User: The target is the BTB domain of human Ankyrin repeat and BTB/POZ domain-containing protein 1.

Target sequence: SDVVFVVHGKPFRVHRCVLGARSAYFANMLDTKWKGKSVVVLRHPLINPVAFGALLQYLYTGRLDIGV

Starting nanobody, numbered sequentially along the chain: QVQLVESGGGLVQAGASLRLSCAASGSYSDDDLRFMGWYRQAPGKQRELVAAIIVNYGIPNYADSVKGRFTISRDRAKNMVYLQMNSLKPEDTAVYYCNFLALGPYGEEESWGQGTQVTVSS

Computed backbone of the complex, before any changes:
Amino acid sequence: SDVVFVVHGKPFRVHRCVLGARSAYFANMLDTKWKGKSVVVLRHPLINPVAFGALLQYLYTGRLDIGV
Amino acid sequence: QVQLVESGGGLVQAGASLRLSCAASGSYSDDDLRFMGWYRQAPGKQRELVAAIIVNYGIPNYADSVKGRFTISRDRAKNMVYLQMNSLKPEDTAVYYCNFLALGPYGEEESWGQGTQVTVSS
Repeated sequence: SDVVFVVHGKPFRVHRCVLGARSAYFANMLDTKWKGKSVVVLRHPLINPVAFGALLQYLYTGRLDIGV
Repeated sequence: QVQLVESGGGLVQAGASLRLSCAASGSYSDDDLRFMGWYRQAPGKQRELVAAIIVNYGIPNYADSVKGRFTISRDRAKNMVYLQMNSLKPEDTAVYYCNFLALGPYGEEESWGQGTQVTVSS
């Protein structure tokens, strides 16, 4: 991994290129407000660890693990 | 700049189902991370998140009190979000508000619906 997202205190170790490849939002943020950062802290109530984990699964695999 | 129109509320007996709908109109950037969802507020209580969906990807999130009973879904073509509420209980009685949130590099935008009453009698 090359960046850690800390989401409501929970760390997620991820790769910039994966997040940016399928998400214009992450691509834009990683090129602007998060440029050069090795740690990104997310505090927004709707970006909680469960939602973020599911988003990462989609960004990495193109699939959601529904029901499990 | 996004307007929300809610529908589908009403009075039902415990155990029944209702489906809430929320139509979004107006403009937003396709590059924003976008959420739509439902909050509810009962008399004398704080507003609470019921369910939300990351519109970009269809990723849902639910309050523990509604997991397994409520399902949030989207229709991207119609800019619609639906809340299917099954096995309704009197404690689900509240005004349900649709919410839209867009997060972008240069700020955020949030809109609220007017609310729709859901009443569940025993």

Advisor: All structures and outcomes here come from a structure prediction model, with no measurement of binding behind them.

User: What does L103I do in the first trial?

Advisor: L103I leaves the nanobody about as likely to bind, by the model. In CDR3, leucine rests against target Y25 and I47, whereas isoleucine meets target H44. Binder D31 also loses its contact with target A24 and its backbone hydrogen bond to Y25. The starting design remains the baseline.

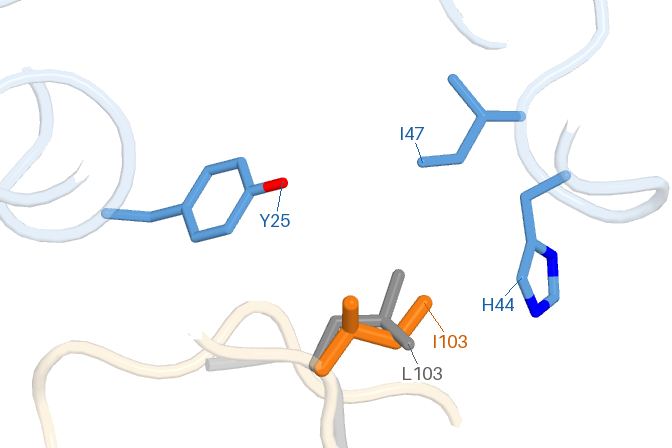
L103I, with the old side chain in gray, the new one in orange, and target Y25, H44 and I47 in blue. In every panel, a dashed line is a polar contact in that particular model; the text follows the consensus of the predictions, so the two can differ.

User: What about F35W/I59L?

Advisor: The pair makes binding less likely in the model. In CDR1, W35 keeps phenylalanine's contact with target L46, hydrogen bonds to that residue's backbone and reaches I47. In CDR2, L59 still touches target A54 and L64 but lets go of L55. Binder D31 and L33 also lose their hold around target Y25. Neither substitution can be blamed alone, and both are dropped.

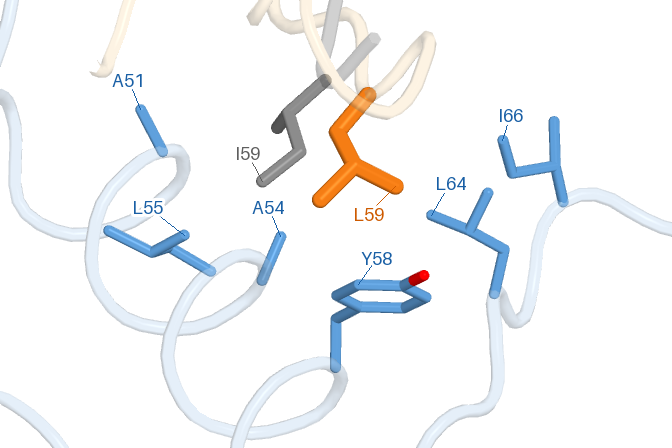
I59L among target A51, A54, L55, Y58, L64 and I66.

User: How does G104E fare?

Advisor: Predicted binding is essentially unchanged with G104E. This CDR3 glycine only grazes target Y25 and M29, and glutamate merely brushes M29, so the added charge seems to find no partner. Binder L101 loses target L46, and the baseline stays.

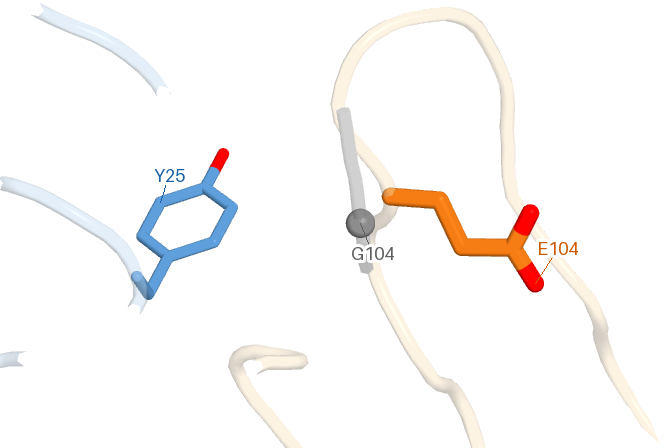
G104E beside target Y25.

User: And Y57K, in CDR2?

Advisor: The model finds Y57K about as likely to bind as the baseline. Tyrosine hydrogen bonds to target S23 and lies against L55 and Y58, while lysine keeps only Y58. The pose shifts, moving binder L33 from target Y25 to F26 and L55, which may offset the loss. Lysine is not kept.

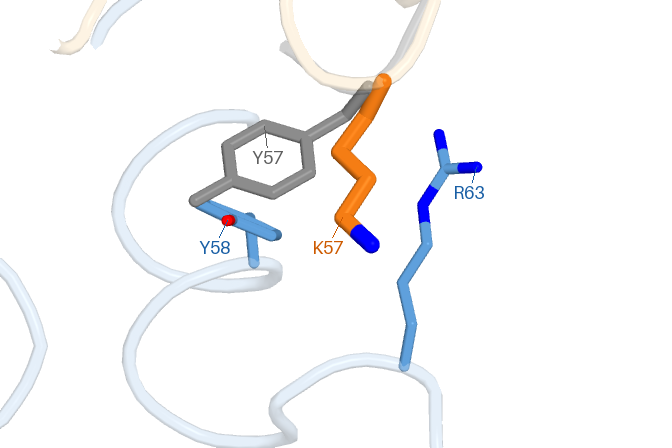
Y57K near target Y58 and R63, with the old binder laid onto the new pose.

User: What happens with L33I/Y57S?

Advisor: This variant is far less likely to bind, by the model. Binder L33, in CDR1, had touched target Y25, and Y57 had reached target S23, L55 and Y58, but now the nanobody cannot be placed reliably. Serine may be too small to cover that patch, though the effect of isoleucine cannot be separated out. Both are discarded.

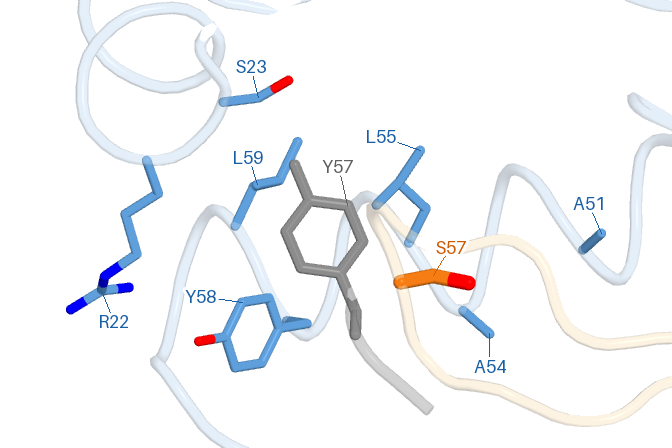
Y57S laid onto the earlier design's pose, near target S23, L55, Y58 and L59.

User: What does Y57F do?

Advisor: Y57F makes the nanobody more likely to bind, according to the model. Removing the hydroxyl costs the hydrogen bond to target S23, but the ring still touches S23, L55 and Y58 and adds L59. This largely nonpolar patch may suit a plain aromatic ring better. Although binder L101 loses target L46 and binder L103 loses target I47, Y57F becomes the baseline.

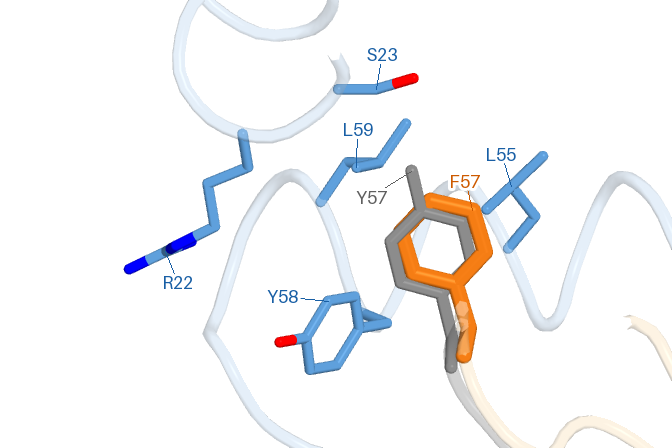
Y57F with target R22, S23, L55, Y58 and L59.

User: How does F35I compare with that baseline?

Advisor: F35I makes no real difference to the predicted chance of binding. Isoleucine covers target L46 and I47 as phenylalanine does in this baseline, suggesting that a ring is not essential here. Binder A52 picks up target L46, while binder P105 loses a backbone hydrogen bond to target K33. F35 stays.

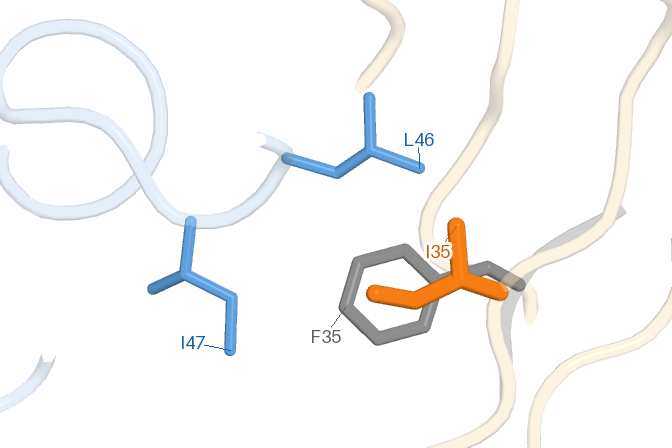
F35I against target L46 and I47.

User: And F35E?

Advisor: Binding becomes far less likely with F35E, by the model. Where phenylalanine sat against target L46 and I47, there is no longer a dependable pose to inspect. A plausible reason is the cost of burying a carboxylate against hydrophobic side chains. The baseline is unchanged.

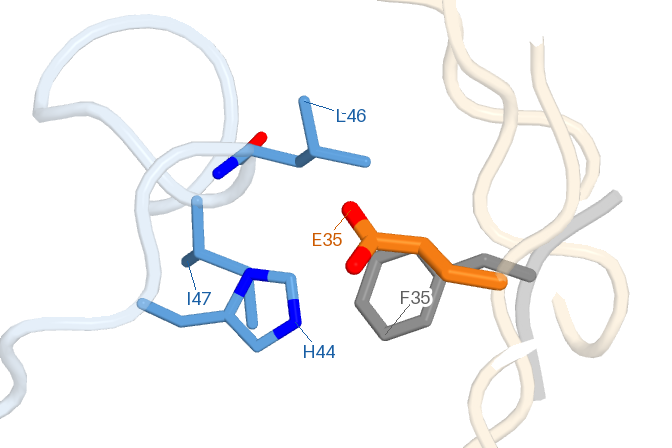
F35E with target H44, L46 and I47.

User: What comes of E108V, in CDR3?

Advisor: The model rates E108V less likely to bind. Glutamate only skims target H44, and valine has no lasting contact. The pose shifts: binder E110 gains a hydrogen bond to target H44, binder L103 moves from H44 to Y25, and binder P105 leaves target M29. These exchanges do not clearly explain the decline. Valine is dropped.

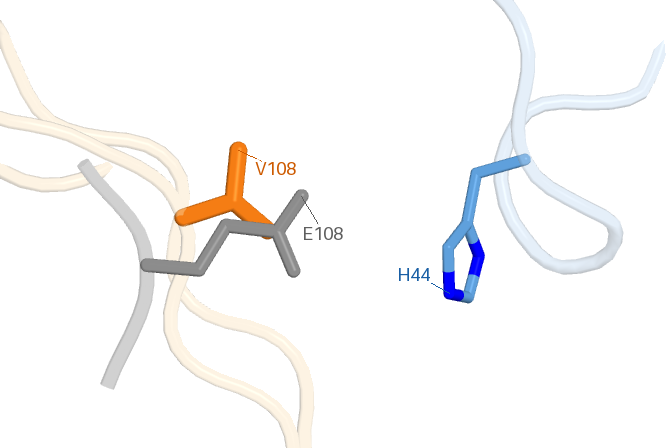
E108V near target H44.

User: What about E108D?

Advisor: With E108D, modelled binding is about as likely as before. Aspartate gives up the faint contact with target H44, and binder A52 gains target L46. Compared with valine, this hints that a charged or polar side chain suits the position. E108 is retained.

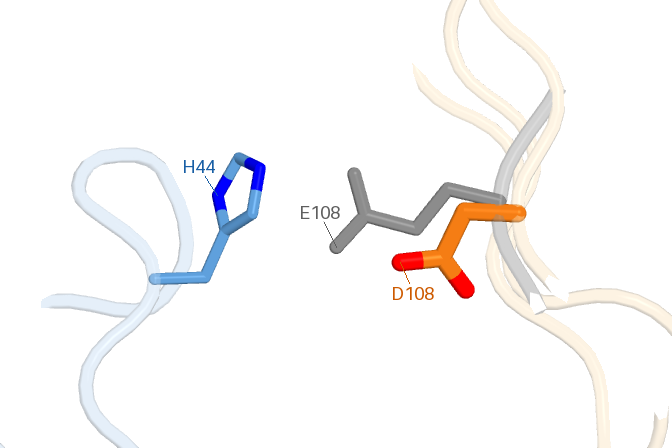
E108D near target H44.

User: How does P105L turn out?

Advisor: P105L is neither more nor less likely to bind, by the model. This CDR3 residue trades target M29 for T32 and keeps its backbone hydrogen bond to K33. Binder L101 and L103 regain contacts with target L46, Y25 and I47, yet the extra packing brings no predicted advantage, so proline stays.

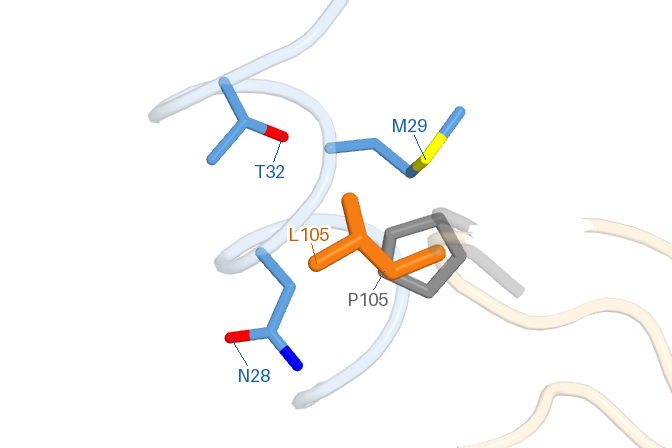
P105L beside target N28, M29 and T32.

User: What is the effect of I59E/L101Y?

Advisor: Together they leave the nanobody far less likely to bind in the model. Binder I59 had nestled against target A54, L55 and L64, and L101, in CDR3, against target H44. The variant has no trustworthy placement. Charge on a nonpolar patch, crowding by tyrosine, or both could be responsible. Neither is carried forward.

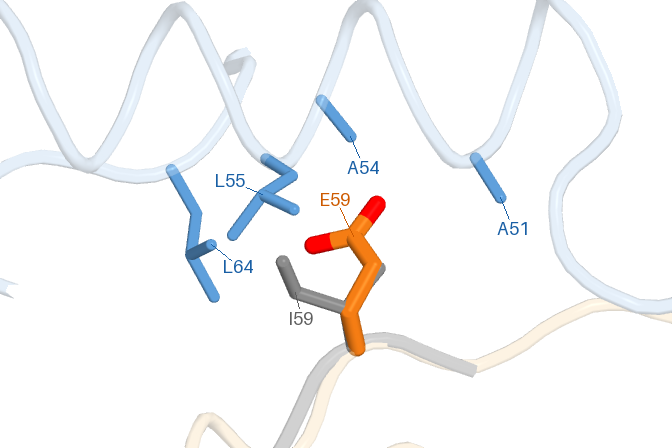
I59E laid onto the earlier design's pose, with target A51, A54, L55 and L64.

User: And L33R/L103I?

Advisor: By the model, L33R/L103I is far less likely to bind. In the baseline, binder L33 touches target Y25 and binder L103 touches target H44, but the variant finds no convincing pose. L103I alone was neutral on the starting design, so suspicion falls on the long, positive arginine, although it is not tested separately. The baseline holds.

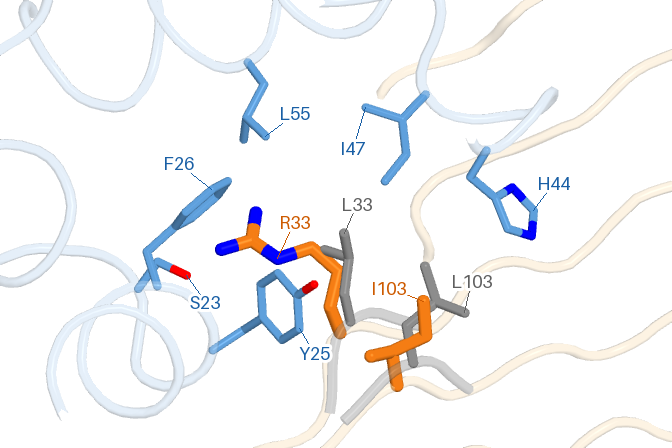
L33R/L103I laid onto the earlier design's pose, with target S23, Y25, F26, H44, I47 and L55.

User: What does L33D do?

Advisor: L33D makes binding far more likely, by the model. The pose shifts, and residue 33 moves from target Y25 to L55. Binder F35 gains target A51, and framework residues Y39 and L49 meet target P45. Meanwhile, binder D31 leaves target A24, and binder I59 leaves target A54 and L55. Aspartate beside leucine is no obvious chemical match, so the benefit may come from the new seating of the whole nanobody. L33D joins Y57F in the baseline.

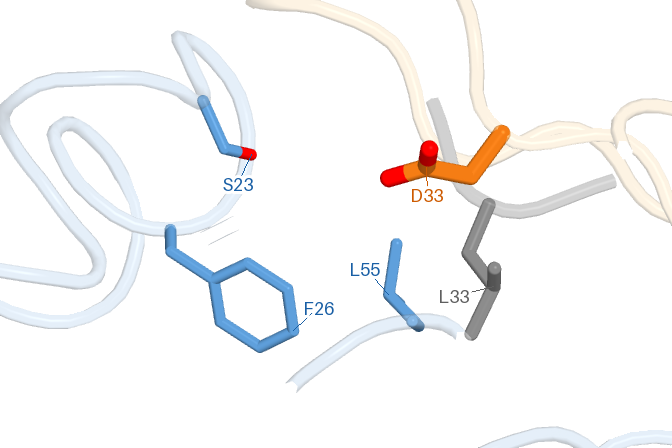
L33D near target S23, F26 and L55, with the old binder laid onto the new pose.

User: How about N61T?

Advisor: The predicted likelihood of binding holds steady with N61T. In CDR2, asparagine leans on target N48, while threonine hydrogen bonds to it and touches V50. Binder Y39 loses target P45, perhaps cancelling the gain. N61 stays.

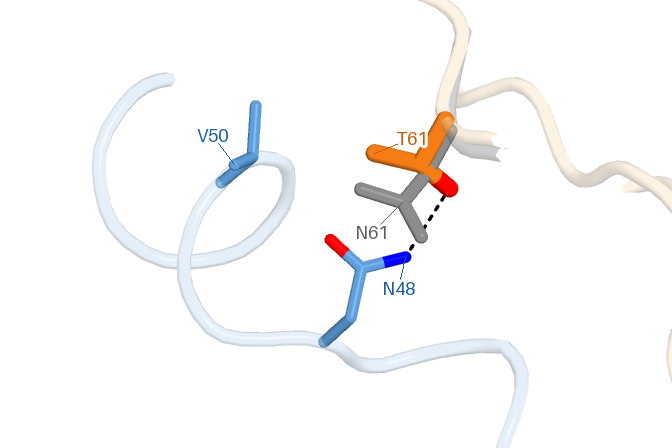
N61T with target N48 and V50.

User: What happens with G37L?

Advisor: G37L is far less likely to bind, the model predicts. This CDR1 glycine lies just within reach of target L46, whereas leucine grazes N48 and A51 in a shifted pose. Binder D33 gains a hydrogen bond to target S23, but binder F35 slides from target L46 and I47 to L55, and binder Y39 loses target P45. Glycine probably leaves room for this target loop, and it is kept.

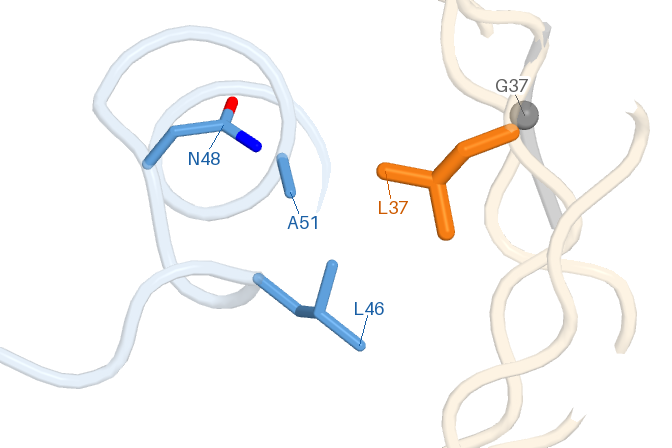
G37L near target L46, N48 and A51, with the old binder laid onto the new pose.

User: And D32I/D33Y?

Advisor: This CDR1 pair is more likely to bind, by the model. Residue 32 has no stable target contact before or after. Where D33 touched only target L55, Y33 lies against S23, L55, Y58 and L59 and hydrogen bonds to the backbone of R22. Binder L103 loses target I47. Tyrosine's ring and hydroxyl seem well suited to this patch, but the gain can be credited only to the pair. Both enter the baseline.

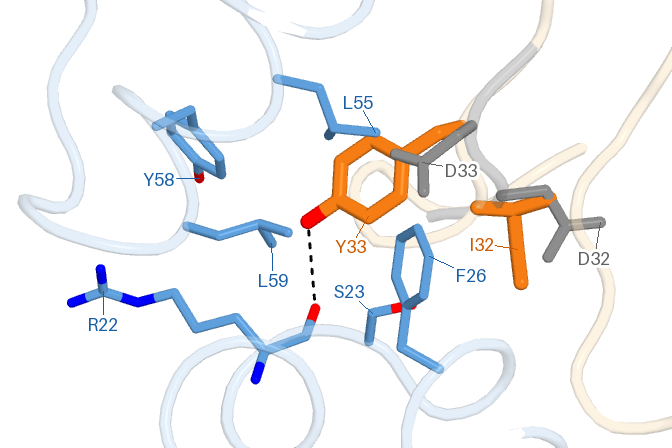
D32I/D33Y with target R22, S23, F26, L55, Y58 and L59.

User: Which design is best overall?

Advisor: The best carries D32I/L33Y/Y57F relative to the start. By the model it is far more likely to bind than the starting nanobody, and its interface is predicted with confidence.

Final sequence: QVQLVESGGGLVQAGASLRLSCAASGSYSDDIYRFMGWYRQAPGKQRELVAAIIVNFGIPNYADSVKGRFTISRDRAKNMVYLQMNSLKPEDTAVYYCNFLALGPYGEEESWGQGTQVTVSS

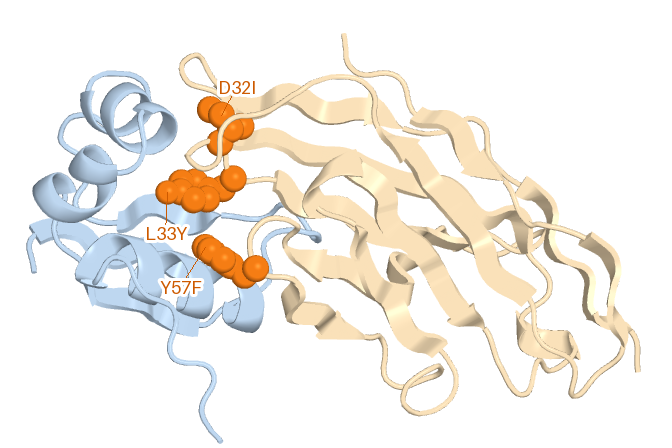
The whole final complex, with the target in pale blue, the binder in pale orange and the side chains that differ from the start as orange spheres.

User: What does this target want from a binder?

Advisor: The predictions favor aromatic side chains over the target helix bearing L55 and Y58. Binder Y33 covers these residues while hydrogen bonding to the backbone of target R22, and binder F57 extends the coverage to target A54 and L64. Position 33 need not be hydrophobic, since aspartate is strongly favored over leucine there, apparently through a change of pose.

At the target loop from H44 to N48, they favor nonpolar packing by binder F35 and L101, with isoleucine tolerated at 35 and glycine leaving space at 37. Binder Y39 and L49 cover target P45, while binder N99 and N61 meet target L46 and N48. CDR3 adds L103 against target Y25 and hydrogen bonds from E108 and E110 to target Y25 and H44, respectively.

The predictions argue against glutamate at binder position 35, bulk at 37 and valine at 108. They also disfavor F35W/I59L, L33I/Y57S, I59E/L101Y and L33R/L103I as pairs. An added contact or hydrogen bond often brings no predicted gain, so each substitution is best judged by what happens across the whole interface.